The surface of Pcc1 covered by this nanobody is mostly helical. It combines a patch of aromatic and aliphatic side chains with charged and polar ones, including several lysines and aspartates. The target is a transcription factor from Plasmodiidae, and the sequence used may be a single domain of it.

Target sequence: MMDGKPCIITHTIEVNCLSERYSAILLKCLESDESLKQNGMYKHVNTSGSTIKIEIQSSSYEDIRYKAKNIYDYLHFFFKTVETFA

Starting nanobody (VHH, 118 residues): QVQLVESGGGLVQAGGSLRLSCAASGFTLSRAIVAWFRRAPGKEREFVAAILGSDGDIFYTDSVKGRFTISRDHAKNTVSLQMNSLRPEDTAVYYCATPSLSLDQEYWGQGTRVTVSA

Backbone model:
């Protein structure tokens, strides 16, 4: 914390989606999900090739952990739906 | 709070059709990931079909492509699975599921049974 002002913590989640098709679809899902956006679960999201980057910002480590957990669980579900299960 | 309810299962002869419906309460499905899974007796759940986002990017497992159609009805807040040309191997309990939007919990319905007789 600098001089009594709250610090802004940025946490970046970077995932290789295995293909540009999957990263593009995941981007659409994240940008269209009203609950994630309205609850401020992420600040920015973008893609580069098969990789997606999700940026979370907060002044609290506990809030960062909360948001990151939600994003990881969302990603887990996404990959269950787009990847083959035995 | 959030609840998913499947309906439309039943007994049908091979070659027949069924339409399953997934209705949500406490949650709007229009922009969510919604997926159908099925579990045959003695087997693990397997992915069947999904509709993603508002543009309706759609995925099917290979064994149902061309026979099953997933769709979304914004007015009814439902997602449906139209199952045509049914075969005995499609016999299973069918579940719809969506990612939780608070506290990281997936939501699953109780399932609807589909039995396809030869």
């Amino acid at each position: 914390m600098m001089d009594g002002k709250p610090c802004i913590i940025t946490h970046t989640i970077e995932v290789n989606c295995l293909s540009e098709r999957y990263s593009a679809i995941l981007l659409k899902c994240l940008e269209s999900d009203e609950s994630l956006k309205q609850n401020g679960m992420y600040k920015h999201v973008n893609t580069s090739g098969s990789t997606i980057k999700i940026e979370i910002q907060s002044s609290s480590y506990e809030d960062i952990r909360y948001k990151a957990k939600n994003i990881y669980d969302y990603l887990h579900f996404f990959f269950k739906t787009v990847e083959t299960f035995a | 709070q959030v609840q998913l309810v499947e309906s439309g299962g039943g007994l049908v002869q091979a070659g027949g059709s069924l339409r399953l419906s997934c209705a949500a309460s406490g949650f709007t499905l229009s922009r969510a990931i919604v997926a159908w899974f099925r579990r045959a007796p003695g087997k693990e759940r397997e992915f069947v079909a999904a509709i993603l986002g508002s543009d309706g990017d759609i995925f099917y497992t290979d064994s149902v492509k061309g026979r099953f159609t997933i769709s979304r009805d914004h007015a009814k807040n439902t997602v449906s699975l139209q199952m045509n040309s049914l075969r005995p191997e499609d016999t299973a309990v069918y579940y719809c599921a969506t990612p939780s939007l608070s506290l990281d919990q997936e939501y699953w319905g109780q399932g609807t049974r589909v039995t396809v007789s030869a």

Nothing here is measured: structures and outcomes alike are computed. Residues are numbered sequentially along each chain, without an antibody numbering scheme.

At the outset, binder Ile33 in CDR1 lies against target Cys29, Tyr74, Phe77 and Phe78, while binder Leu52 in CDR2 and Pro99 in CDR3 share parts of that patch. Each mutant is made from, and compared with, the best design so far, called the working design.

As a result of changing isoleucine 33 to phenylalanine, proline 99 to tyrosine and leucine 103 to threonine, some predicted affinity is lost. Ile33 and Pro99 both meet target Tyr74 and Phe77, whereas Leu103 in CDR3 only grazes target Tyr66. Two new rings may crowd the aromatic patch, but the mutant cannot be placed reliably, and no single replacement can be blamed.

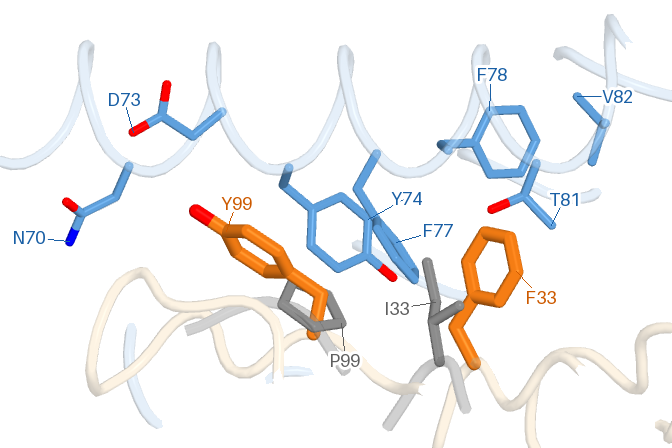
Isoleucine 33 to phenylalanine and proline 99 to tyrosine near target Tyr74, Phe77 and Phe78, with old side chains gray, new ones orange and target residues blue. Here and below, any dashes link polar atoms that lie close in one sampled model; the description keeps to bonds found in a majority of the models.

The binder is next modified in CDR1, alanine 32 to lysine, and its predicted affinity rises. Alanine has no steady partner, while lysine forms a salt bridge with target Asp33 and a hydrogen bond to target Ser35. Its reach and positive charge probably suit this acidic spot. Lys32 joins the working design.

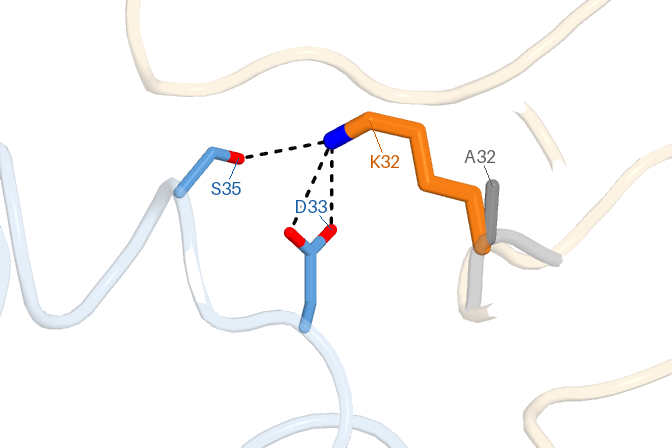
Alanine 32 to lysine, with target Asp33 and Ser35.

Applied to this binder, alanine 35 to valine is predicted to benefit binding. Both CDR1 side chains touch target Phe77, which the larger valine may cover more fully. Elsewhere, binder Ser100 gains a hydrogen bond to target Asp33, and binder Ala50 trades target Thr81 for Phe85, so the benefit could be indirect. Val35 is kept.

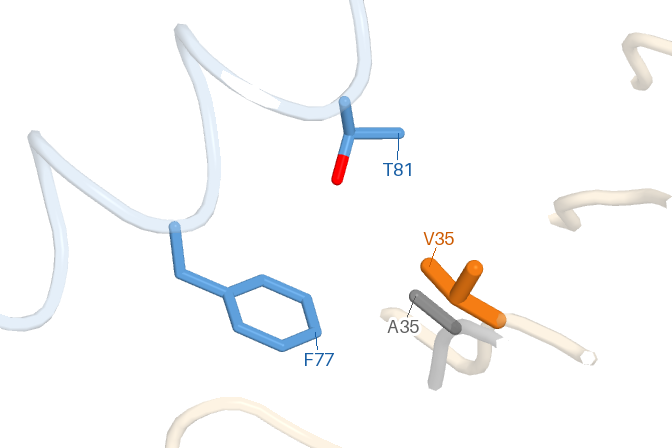
Alanine 35 to valine, with target Phe77 and Thr81.

With the replacement of lysine 32 to asparagine, computed affinity drops. The links to target Asp33 and Ser35 give way to a hydrogen bond with target Tyr74, and the binder shifts. A shorter, neutral amide cannot make the salt bridge, which supports a role for charge here. Lys32 stays.

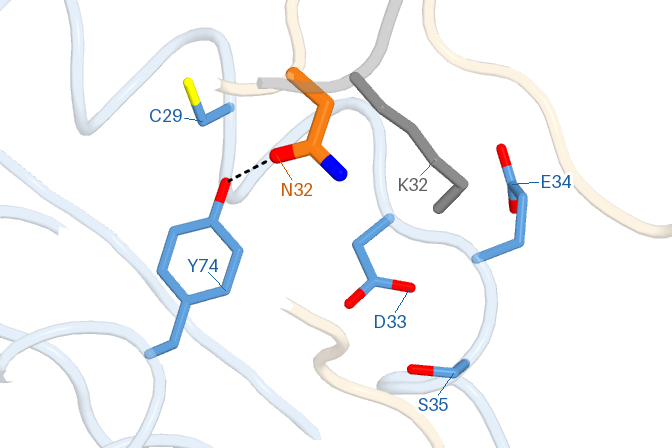
Lysine 32 to asparagine, with target Asp33, Ser35 and Tyr74.

The binder is modified in CDR2, serine 54 to proline, and its predicted affinity holds about steady. Serine only brushes target Lys28, whereas proline rests against both Lys28 and Ser32. The added contact brings no clear advantage, and the working design is unchanged.

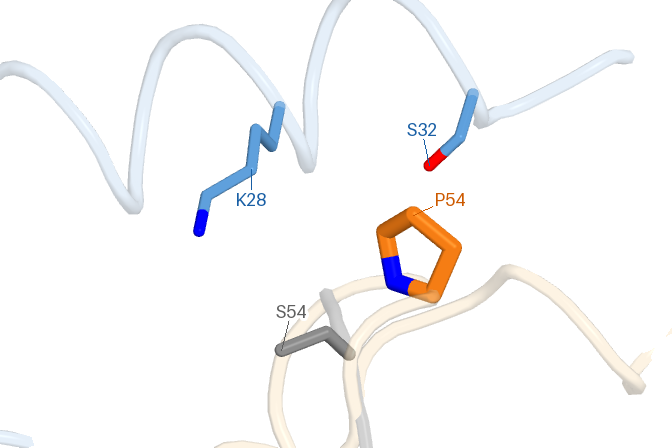
Serine 54 to proline, with target Lys28 and Ser32.

Applied to the same loop, glycine 56 to aspartate is predicted to impair binding. Neither residue steadily touches the target, but neighbouring binder Asp57 loses target Ile25, which binder Phe59 picks up. The loop may need glycine's backbone freedom, or may poorly tolerate another negative charge between its own Asp55 and Asp57.

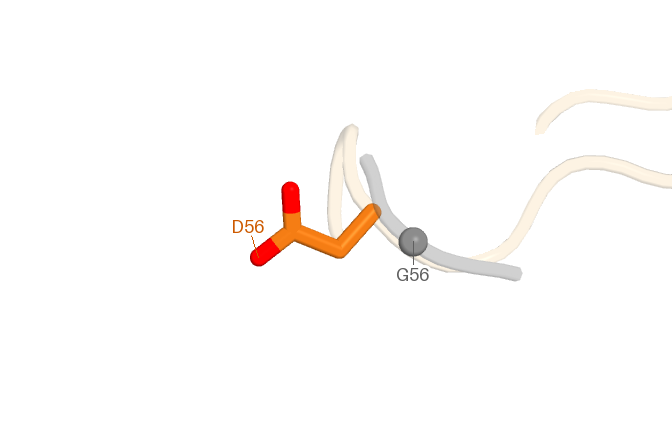
Glycine 56 to aspartate, with no target residue near enough to draw.

As a result of changing glycine 53 to methionine, much predicted affinity is lost. This CDR2 glycine lies just within reach of target Cys29 and Ser32, and the mutant yields no trustworthy complex. There may simply be no room for a long side chain, although no new contacts are available to confirm that.

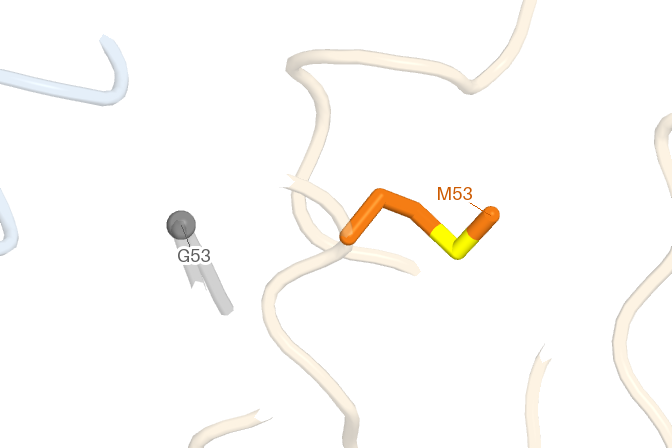
Glycine 53 to methionine, with the old binder laid onto the new pose and no target residue near enough to draw.

The next mutant combines isoleucine 33 to valine, aspartate 57 to tyrosine and phenylalanine 59 to glutamine, and predicted affinity falls steeply. In the working design, Ile33 sits in the aromatic patch, Asp57 touches target Ile25 and pairs with target Lys28, and Phe59 meets target Phe85. The mutant has no dependable placement. Losing hydrophobic surface and a charge pair together is a plausible cause, but the effects cannot be separated.

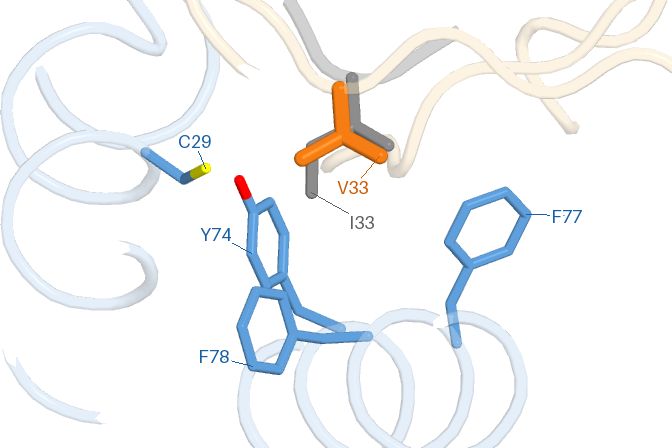
Isoleucine 33 to valine, with target Cys29, Tyr74, Phe77 and Phe78.

Applied alone, phenylalanine 59 to valine is predicted to be detrimental to binding. The CDR2 ring leans on target Phe85, while valine merely skims target Thr81. Binder Ile33 also loses target Phe77, and binder Lys32 its hydrogen bond to target Ser35. Valine is hydrophobic too, so the missing property is probably size or ring shape.

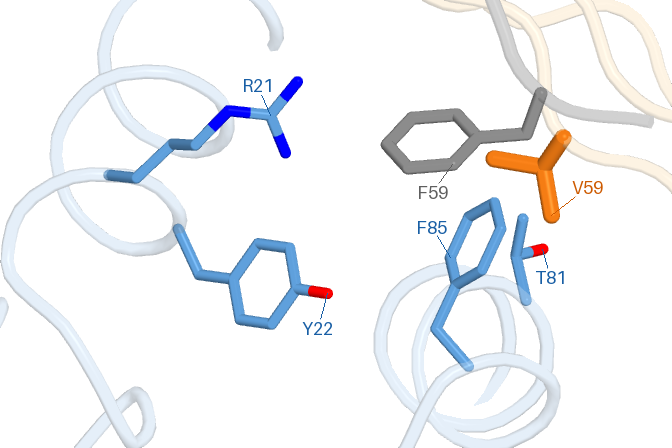
Phenylalanine 59 to valine, with target Tyr22, Thr81 and Phe85.

As a result of changing valine 35 to alanine, serine 54 to proline and glutamine 105 to arginine, much predicted affinity is gained. Ala35 still touches target Phe77, Pro54 lies against target Lys28 and Ser32, and position 105 in CDR3 has no steady contact before or after. The binder resettles, bringing its Phe37, Ala50 and Leu52 against target Lys80, Thr81 and Phe78 respectively, while its framework Phe47 leaves target Thr84 and Phe85.

Individually, Pro54 is about neutral and Ala35 is less favorable than valine, while Arg105 is untested alone. The gain therefore belongs to the combination, perhaps through the new pose. All three replacements enter the working design.

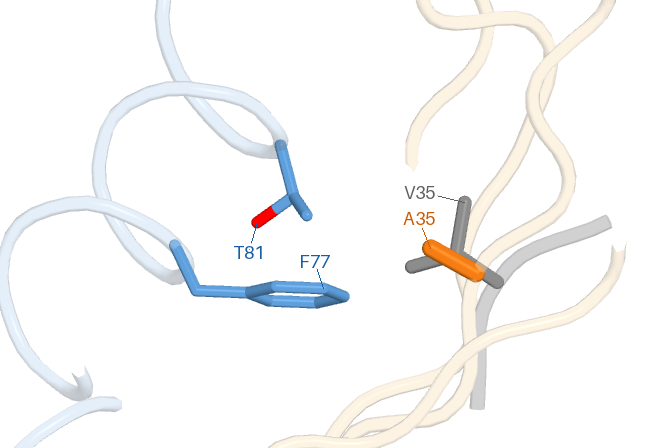
Valine 35 to alanine, with target Phe77 and Thr81.

The binder is now modified in CDR3, leucine 101 to glutamine, and its modelled affinity falls sharply. Leucine nestles among target Glu34, Asn70, Ile71 and Tyr74, with its backbone hydrogen-bonded to target Asp33 and Lys67. Glutamine touches only target Ser35, and binder Ser102 loses hydrogen bonds to Asp33. The hydrophobic side chain seems to seat the loop so that these polar bonds can form.

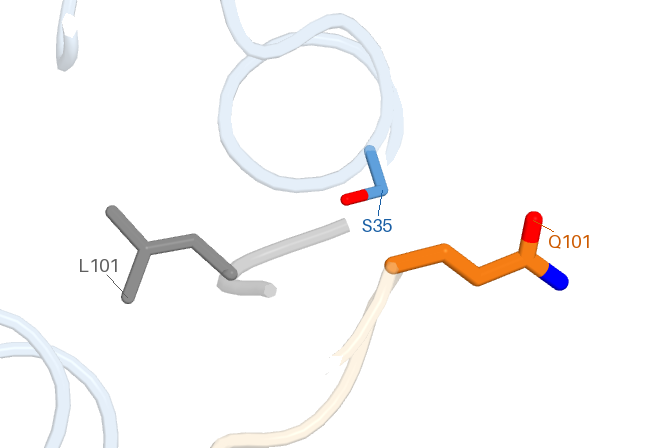
Leucine 101 to glutamine near target Ser35, with the old binder laid onto the new pose.

Applied to CDR2, leucine 52 to glycine is predicted to harm binding greatly. Leucine spans target Ile25 and Phe78, whereas glycine scarcely reaches target Cys29. The pose moves, and binder Leu101 loses its backbone bonds to target Asp33 and Lys67. Removing the side chain probably leaves a hydrophobic gap whose effects spread to CDR3.

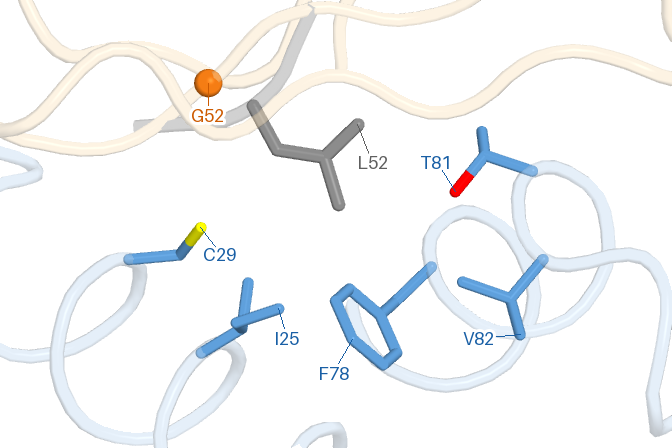
Leucine 52 to glycine, with target Ile25, Cys29 and Phe78.

With alanine 35 to aspartate, aspartate 55 to glutamate and proline 99 to arginine, a great deal of predicted affinity is lost. Yet Asp35 adds a hydrogen bond to target Thr81, Glu55 preserves a salt bridge with target Lys28, and Arg99 bonds to target Asn70 and pairs with target Asp73. Meanwhile, binder Phe37 loses target Phe77, and binder Phe47 and Ala50 lose Thr81. Burying charges beside the aromatic patch may cost more than the new bonds repay.

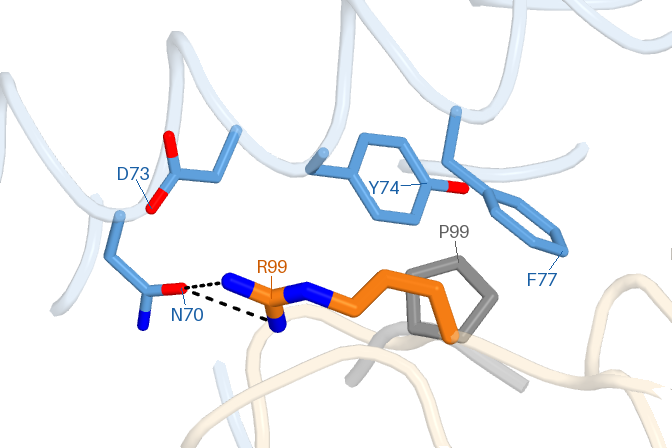
Proline 99 to arginine, with target Asn70, Asp73, Tyr74 and Phe77.

The next mutant carries lysine 32 to tyrosine, leucine 52 to threonine and serine 100 to arginine, and computed affinity falls heavily. Tyr32 touches target Asp33 without a salt bridge, Thr52 no longer reaches target Phe78, and Arg100 swaps a hydrogen bond to Asp33 for contact with target Ser35. The binder shifts and its Leu101 loses its backbone bonds. Any of the three replacements could contribute.

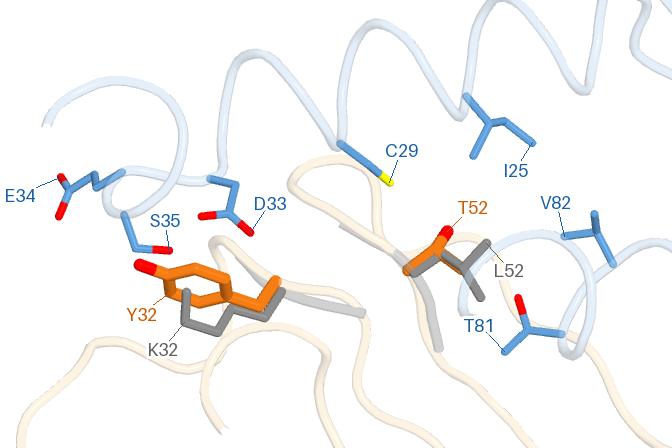
Leucine 52 to threonine and lysine 32 to tyrosine, with target Ile25, Cys29 and Asp33.

Applied to CDR2, aspartate 55 to tyrosine is expected to weaken binding. Tyrosine still lies along target Lys28 but cannot reproduce the salt bridge. A new backbone hydrogen bond between binder Asp104 and target Asn70 apparently does not make up for the missing charge pair.

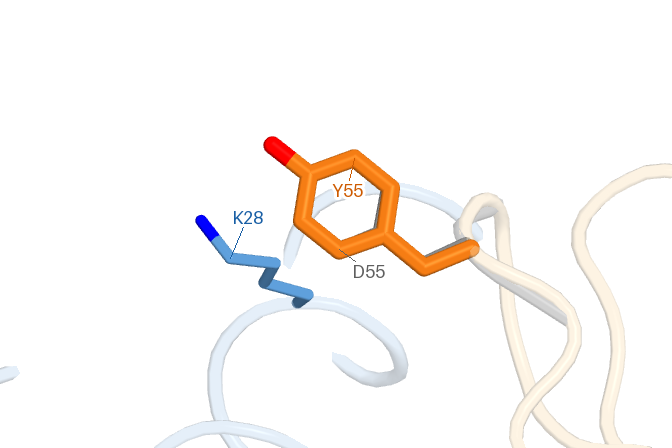
Aspartate 55 to tyrosine, with target Lys28.

As a result of changing leucine 101 to arginine, predicted affinity is greatly reduced. Leucine's contacts around target Ile71 and Tyr74 give way to a backbone hydrogen bond with target Ser35. Binder Ser102 loses bonds to target Asp33, and binder Asp104 its salt bridge with target Lys67. The bulky, charged group appears unable to occupy leucine's niche.

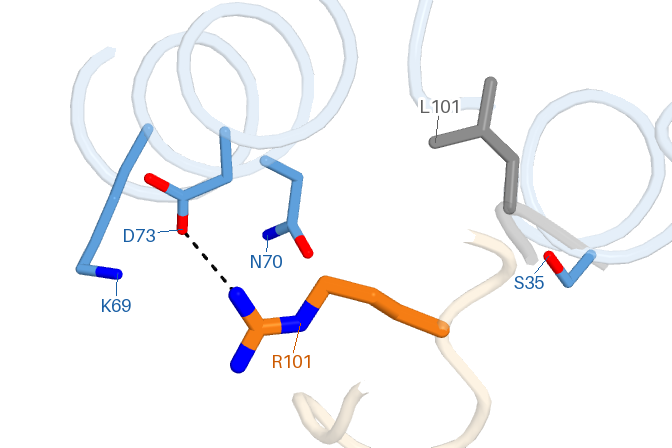
Leucine 101 to arginine near target Ser35, Asn70 and Asp73, with the old binder laid onto the new pose.

The binder is modified at the same position, leucine 101 to lysine, and its predicted affinity plunges. Lysine makes only glancing contact with target Ser35 and Asn70, and binder Ser102 again loses bonds to target Asp33. Glutamine, arginine and lysine all end in polar groups, which suggests that this site prefers a nonpolar tip.

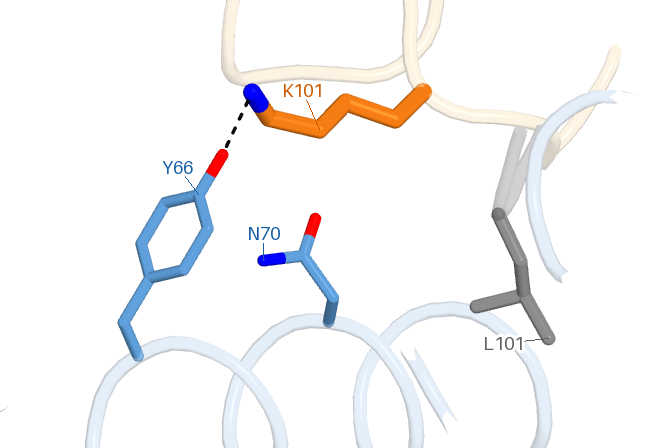
Leucine 101 to lysine near target Tyr66 and Asn70, with the old binder laid onto the new pose.

Applied together, arginine 31 to glutamine, leucine 52 to valine and proline 99 to leucine are predicted to be highly detrimental to binding. Position 31 in CDR1 nearly lets go of target Ser32, Val52 keeps target Phe78 but loses Ile25, and Leu99 retains target Tyr74 and Phe77. Binder Ile33, Ala35 and Phe37 also shed contacts, so several packing defects may be adding up.

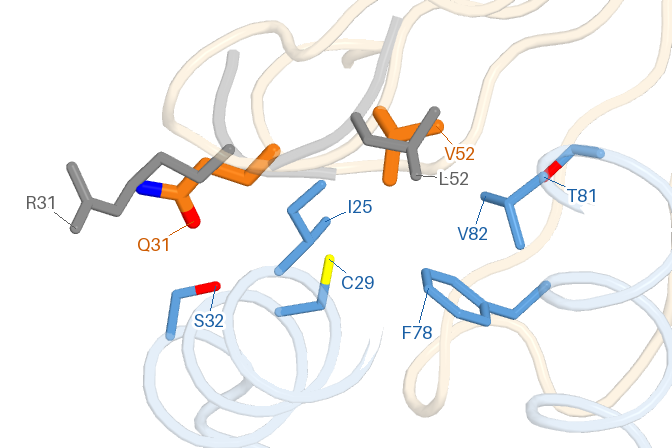
Leucine 52 to valine and arginine 31 to glutamine, with target Ile25, Ser32 and Phe78.

As a result of proline 99 to leucine alone, predicted affinity is lost, though less than in the triple mutant. Leucine meets target Tyr74 and Phe77 just as proline does, but binder Ala35 loses Phe77, and binder Leu101 loses target Ile71 and its backbone bond to target Lys67. Proline's compact, rigid ring probably helps hold CDR3 in shape.

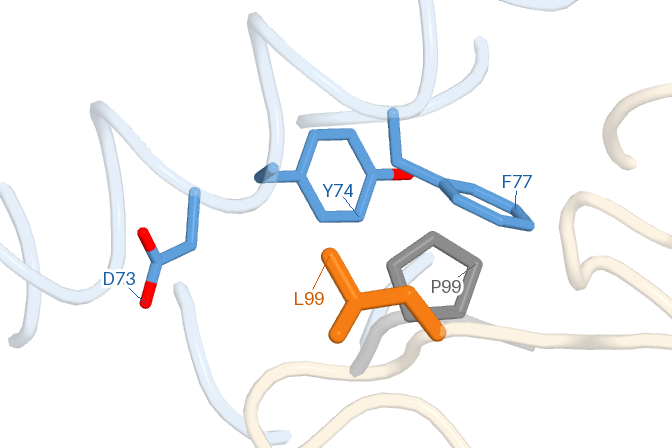
Proline 99 to leucine, with target Asp73, Tyr74 and Phe77.

The best design overall carries alanine 32 to lysine, serine 54 to proline and glutamine 105 to arginine, with position 35 back at alanine. It is predicted to bind far better than the start, and its interface is modelled with confidence.

Final sequence: QVQLVESGGGLVQAGGSLRLSCAASGFTLSRKIVAWFRRAPGKEREFVAAILGPDGDIFYTDSVKGRFTISRDHAKNTVSLQMNSLRPEDTAVYYCATPSLSLDREYWGQGTRVTVSA

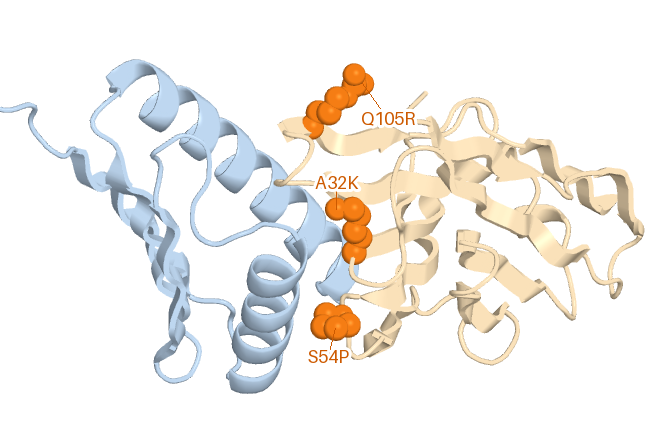
The whole final complex, with the target pale blue, the binder pale orange and side chains that differ from the start as orange spheres.

Against this target, the predictions favor a closely fitted hydrophobic centre. Binder Ile33, a small nonpolar residue at 35 and Pro99 cover the patch around target Tyr74 and Phe77, while binder Leu52 spans target Ile25 and Phe78 and a large ring at binder position 59 extends the contact. Leucine at binder position 101, against target Ile71 and Tyr74, has especially strong support and appears to secure the hydrogen bonds of CDR3.

Around that centre, they favor complementary charges: binder Lys32 opposite target Asp33, which binder Ser100 and Ser102 also engage, and binder Asp55 opposite target Lys28. Binder Pro54 and Arg105 are supported only as part of a combination. On the binder, the predictions argue against polar or charged side chains at 101, shrinking 52 or 59, enlarging Pro99, and adding bulk at Gly53 or negative charge at Gly56. New polar bonds appear to be a poor trade when they disturb the hydrophobic fit.